# Editing a minibinder against the thioesterase YigI

The target is the medium/long-chain acyl-CoA thioesterase YigI from Pseudomonadota.

Target sequence: MSGTEFSAEDGRAAVEAIISRSPYLSWLGLSVSDLQLGRIAAKARWREEWVANPVIGQTQGGILASLVDFAANFALFGNMGRPVLTIDLRVDYHRVAVKGDLIAEGSLVKLGRQVSVCEGRILDEEGRLIASGRGTFLTAPAEKSK

Starting minibinder: SNEGLRQKLLGQLRQLMEEFKGNLDLYLLIALIKQETDDEKADLEAIEKEIAKLKEVLASGLSNAEKIKETQKIVAAVKEANARYRRSQ

Folding the sequences together gives this model.
């Protein structure tokens, strides 16, 4: 993936494989809709285990934060050819989300040699903004063998 | 106007939320209705009818559990009305 040539289809397939192998990411119900340099779009399939209070039916804020982290992080996947570590993440919650699938969109803000900045947005199926966030990510080259 | 009606309904919902701030479940259910009312593409006439039902439920002699169940039905009706409205736009 991290060769000299970007392939959106190869990148999407690689992220799908990472999701499939991850107990947590597959549990979140994630699938990749589109992957480009500096961008990702994904869908998260609603599940009852997301619900914080069954009287209200709202998706727990930690679920939303995880989706923001995924989208922001994997917005770098086309550029880096690999997952990167999250250094920090800030999440703002805009709308209570009840039963329904969510759309996660990530965008690269600044690609740095050591640290990069990305943002993420979570939308409901009607396009309403549920949550958004920004994070910093470790994009430094892999440490050489000691 | 549509915006005038929206502000009237939001005001009513804010007043209800203040009245029920000590009952977290009802407070949050009312907040869901307010969230739907504040949407750019909302069926405000349908929501107005549902808020009238909400006021009757909240003022009734029903138990807290029954008020919650009836309010959940109202939330669902508001969401469905808005979904239909958006499809017709």
């Amino acid at each position: 993936m991290s060769g000299t040539e970007f392939s959106a289809e190869d990148g999407r397939a690689a992220v799908e494989a990472i999701i499939s192998r991850s107990p947590y990411l597959s549990w979140l119900g994630l699938s990749v809709s589109d992957l480009q340099l500096g961008r990702i779009a994904a869908k998260a399939r609603w599940r009852e285990e997301w619900v914080a209070n069954p009287v209200i039916g709202q998706t727990q804020g930690g679920i939303l934060a995880s989706l923001v982290d995924f989208a922001a992080n994997f917005a770098l996947f086309g550029n880096m050819g690999r997952p990167v570590l999250t250094i920090d993440l800030r999440v703002d919650y805009h709308r209570v989300a009840v039963k329904g699938d969510l759309i996660a969109e990530g965008s690269l803000v600044k690609l740095g040699r050591q640290v990069s900045v990305c943002e993420g947005r979570i939308l409901d199926e009607e396009g309403r903004l549920i949550a958004s966030g920004r994070g910093t990510f470790l994009t430094a080259p892999a440490e050489k063998s000691k | 106007s549509n915006e005038g009606l929206r502000q009237k309904l939001l005001g009513q919902l804010r007043q209800l939320m203040e009245e029920f701030k000590g009952n977290l479940d009802l407070y949050l259910l009312i907040a869901l209705i307010k969230q739907e009312t504040d949407d750019e593409k909302a069926d405000l006439e349908a929501i107005e009818k549902e808020i009238a039902k909400l006021k009757e439920v909240l003022a009734s002699g029903l138990s807290n559990a029954e008020k919650i169940k009836e309010t959940q039905k109202i939330v669902a009706a508001v969401k469905e009305a808005n979904a239909r409205y958006r499809r017709s736009q």

Every structure and binding outcome here is computed, and none has been measured.

## Helix 2 and the target's hydrophobic loop residues

The first candidate makes two edits in the binder's helix 2, D25->E and L32->V. D25 hydrogen-bonds to the target's N53 and rests against V55, while L32 nestles among the target's I56, V96 and V98. The calculation strongly disfavors the pair, and finds no reliable binding mode. A longer acid could overshoot its partner, or a shorter hydrophobe could leave a gap.

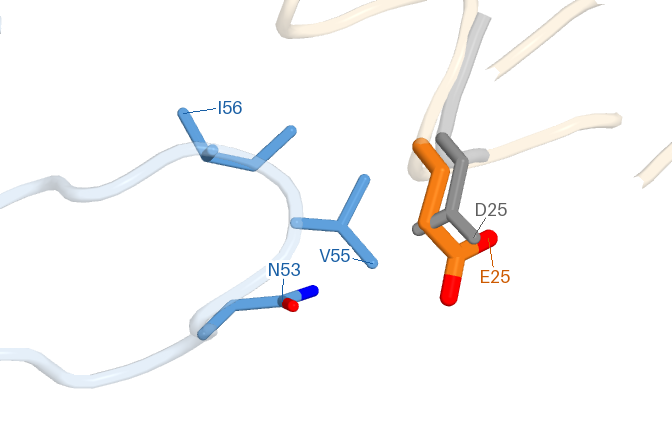
D25->E beside the target's N53, V55 and I56, with the old side chain gray, the new one orange and target residues blue. The close-ups each come from a single predicted structure, whose polar contacts are dashed; the description keeps to bonds found in a majority of the models.

Next comes L32->E alone, replacing the leucine that meets the target's I56, V96 and V98. It is heavily disfavored, and the binder's placement becomes uncertain. The likely cause is a charge pressed against greasy side chains, which cannot replace the water it gives up.

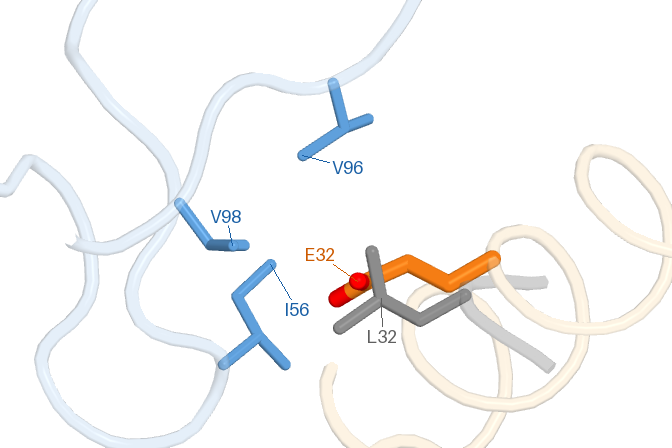
L32->E with the target's I56, V96 and V98.

L24->S changes a helix 2 residue that has no consistent contact with the target. The calculation is essentially indifferent. Serine makes no lasting contact either, and the starting design remains the running best.

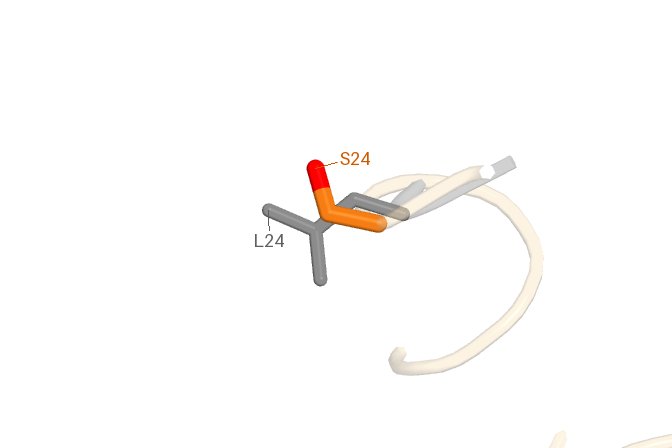
L24->S, with no target residue near enough to show.

## Helix 2 and the loop that follows

This candidate combines D25->Y, L28->F and D39->N. D25 touches the target's N53 and V55, L28 leans on its I56, and D39, in the loop after helix 2, forms salt bridges with its R95 and R128. The combination is strongly disfavored, with no dependable complex predicted. The aromatic rings may crowd the interface, and the lost charge may matter too.

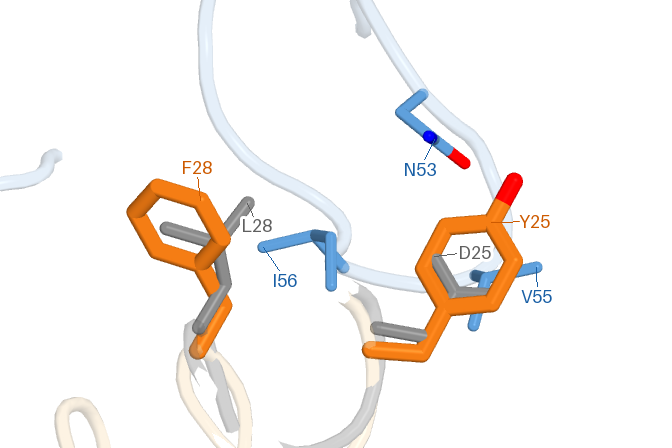
D25->Y and L28->F near the target's N53, V55 and I56.

L28->I and D39->E keep the same chemistry at the contacts with the target's I56 and its R95 and R128, respectively. The calculation disfavors them by a wide margin, and the docking is uncertain. Shape or reach may matter: isoleucine branches nearer the backbone, and glutamate carries its charge farther out.

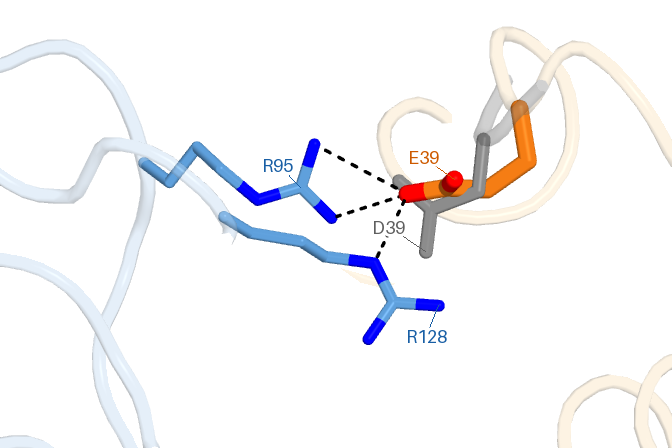
D39->E with the target's R95 and R128.

Q35->W and E36->Y put aromatics late in helix 2. Q35 lies against the target's R95 and V96 and hydrogen-bonds to the V96 backbone, while E36 pairs with its R95 and R128. This candidate is sharply disfavored and has no convincing fit. Trading both an amide and an acid for bulky rings plausibly disrupts those polar interactions.

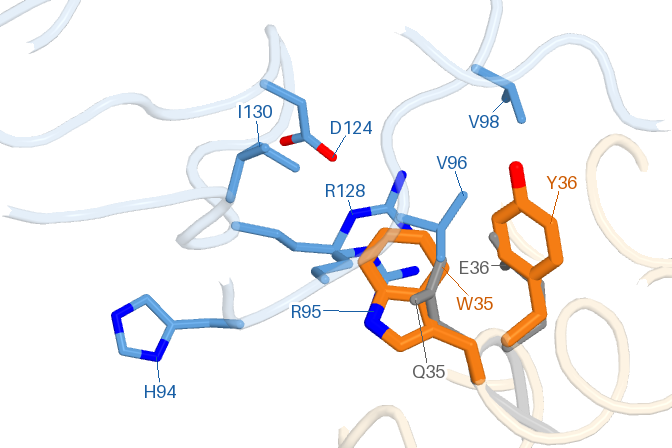
Q35->W and E36->Y overlaid on the earlier pose, near target residues including R95, V96 and R128.

L28->I returns with L32->A and D39->F. The leucines both touch the target's I56, L32 also reaches its V96 and V98, and D39 pairs with its arginines. The calculation plainly disfavors the set, and cannot place the binder with confidence. Alanine offers little to pack with and phenylalanine cannot form salt bridges, but their effects can't be separated.

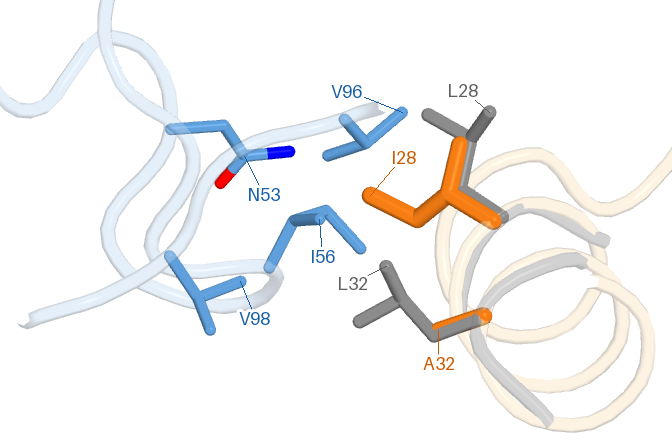
L32->A and L28->I overlaid on the earlier pose, with the target's N53, I56, V96 and V98.

Another candidate joins D25->E, L32->F and D39->N, altering contacts with the target's N53 and V55, its hydrophobic cluster, and its arginines, respectively. It is strongly disfavored, again without a trustworthy complex. Phenylalanine may be too large for the leucine's space, though either companion edit could be responsible.

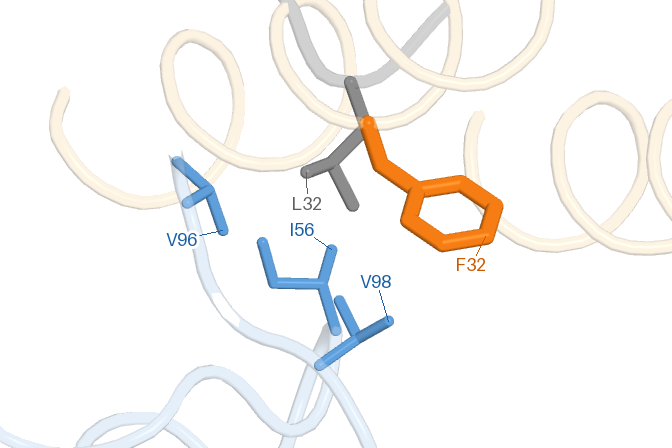
L32->F against the target's I56, V96 and V98.

## Helix 4 and its neighbors at the interface

K79->M edits the binder's helix 4, where the lysine touches the target's V98 and sits close to its positively charged R128. The calculation favors this edit, and it enters the running best. Methionine still meets V98 but carries no charge, so it probably keeps the useful packing while relieving the repulsion.

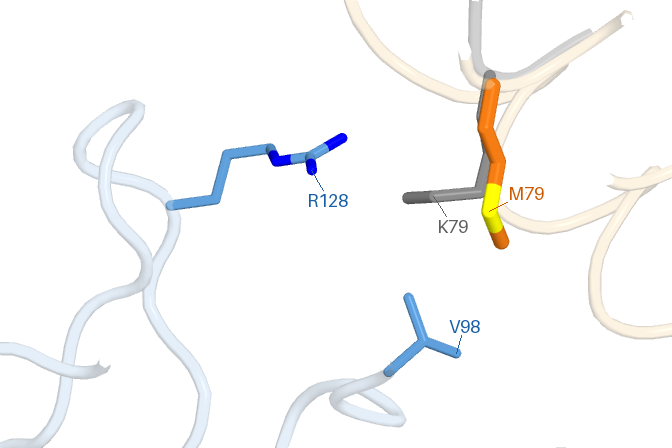
K79->M beside the target's V98 and R128.

On that background come L32->V, D39->L and M79->L. L32 fills the target's hydrophobic cluster, D39 engages its arginines, and M79 touches its V98. This trio is heavily disfavored, leaving no clear binding mode. Since positions 32 and 39 change as well, the result says little about leucine at 79.

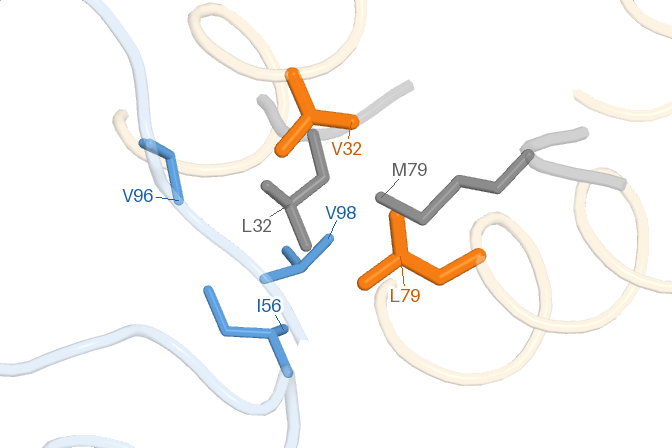
L32->V and M79->L with the target's I56, V96 and V98.

L32->F is now combined with Q35->E and R86->Q. L32 and Q35 both contact the target's V96, Q35 through a backbone hydrogen bond as well. R86, on helix 4, forms a salt bridge with the target's E126 while lying near its R128. The calculation strongly disfavors the candidate, and its placement is unreliable. Crowding at 32, loss of a hydrogen-bond donor at 35 and loss of the salt bridge are all possible causes.

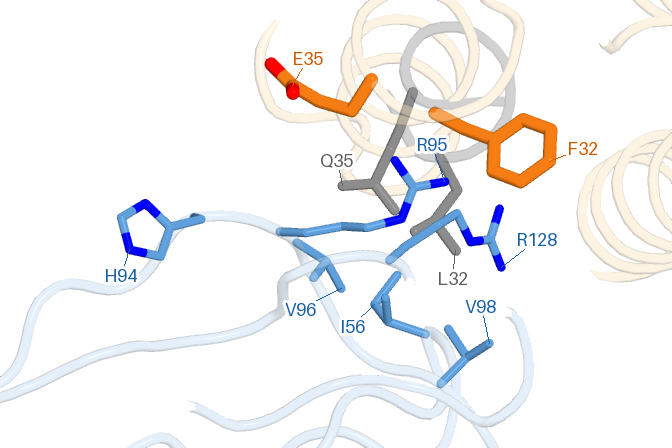
L32->F and Q35->E overlaid on the earlier pose, near target residues including I56, R95, V96 and V98.

## Around the target's V96 and arginines

F20->Q in helix 1 and A31->F in helix 2 replace residues with no regular target contact. The pair is favored by the calculation, and both edits join M79 in the running best. F31 now lies against the target's V96, while Q20 makes no steady contact. Added hydrophobic packing is a reasonable explanation, although neither edit is tested alone.

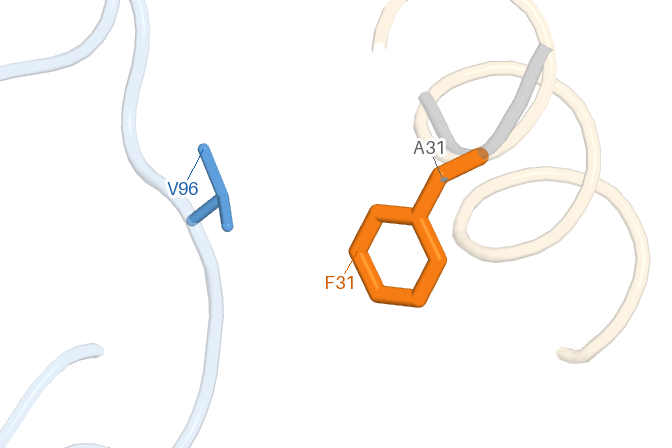
A31->F next to the target's V96.

L28->F and Q35->Y replace the leucine on the target's I56 and the glutamine that grips its V96 backbone. The calculation comes out strongly against them, with no credible docking. These positions already touch the target, so they may lack room for rings.

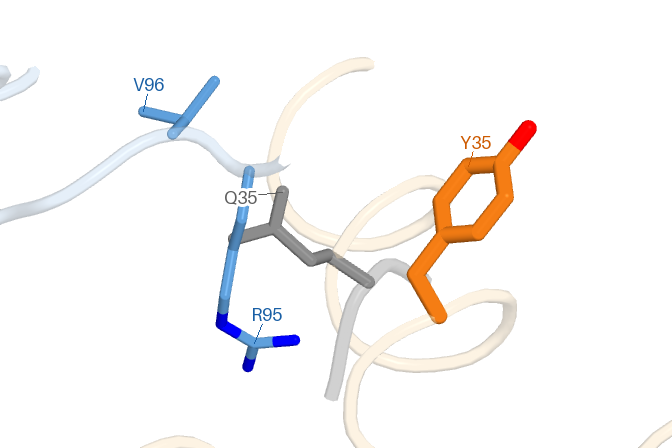
Q35->Y overlaid on the earlier pose, beside the target's R95 and V96.

L29->H and E36->R change another leucine touching the target's I56 and the glutamate paired with its R95 and R128. This candidate is sharply disfavored, and no well-defined complex emerges. Arginine facing arginines would turn attraction into repulsion, and histidine may also suit I56 poorly.

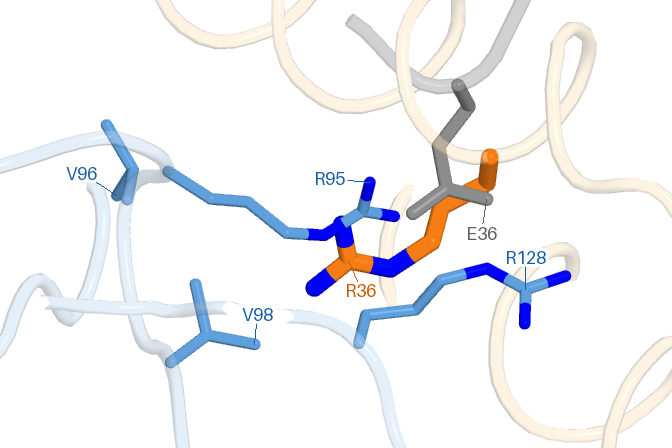
E36->R with the target's R95, V96, V98 and R128.

D39->Q alone swaps the aspartate bridging the target's R95 and R128 for a neutral amide. The calculation disfavors it heavily. Q39 hydrogen-bonds to R128, but the salt bridges are gone. Charge probably matters here, though glutamine is also longer, and the earlier candidate containing E39 leaves open whether charge is enough.

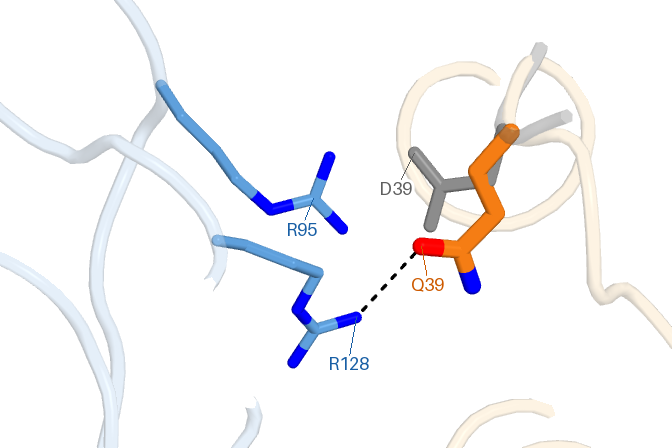
D39->Q with the target's R95 and R128.

## The contact with the target's I56

L28->G removes the side chain resting on the target's I56. It comes with E40->D in the loop and I47->V in helix 3, neither at a position with steady target contact. The calculation strongly favors this candidate, and all three edits are kept. G28 only grazes I56, D40 and V47 make no lasting contacts, and the binder's L29 shifts from the target's I56 to V55.

Removing bulk may let helix 2 settle differently, which would fit the poor showing of candidates with isoleucine or phenylalanine at 28. Still, the contacts don't fully explain the gain, and no single edit can claim it.

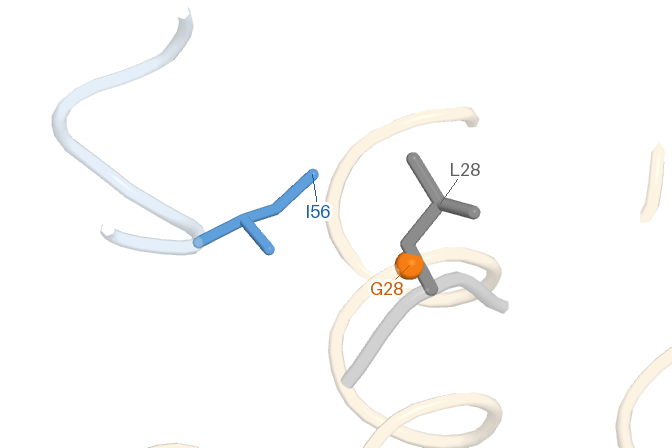
L28->G beside the target's I56.

## What YigI wants from a binder

That last candidate is the overall best, strongly favored over the start and with a confidently predicted interface. It carries F20->Q, L28->G, A31->F, E40->D, I47->V and K79->M.

Final sequence: SNEGLRQKLLGQLRQLMEEQKGNLDLYGLIFLIKQETDDDKADLEAVEKEIAKLKEVLASGLSNAEKIKETQKIVAAVMEANARYRRSQ

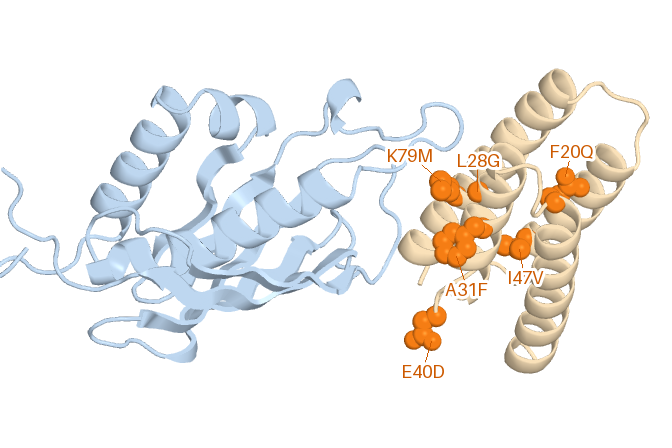
The final complex, with the target pale blue, the binder pale orange and side chains that differ from the start as orange spheres.

The predictions favor a hydrophobic center, with the binder's L32 among the target's I56, V96 and V98, supported by L29 on V55, F31 on V96 and an uncharged M79 on V98. Position 28 can be as small as glycine.

Around that center, they favor matched polar partners. The binder's E36 and D39 meet the target's R95 and R128, its D25 bonds to N53, and its R86 pairs with E126. The binder's Q35 and Q72, the latter never edited, bond to the target's backbone at V96 and V55, respectively.

The clearest things to avoid, each isolated by a single edit, are an acid at 32, glutamine in place of the aspartate at 39 and lysine at 79. Combined edits also suggest, less firmly, avoiding a resized side chain at 32, a positive charge at 36 and bulky rings at 25, 28, 35 or 36.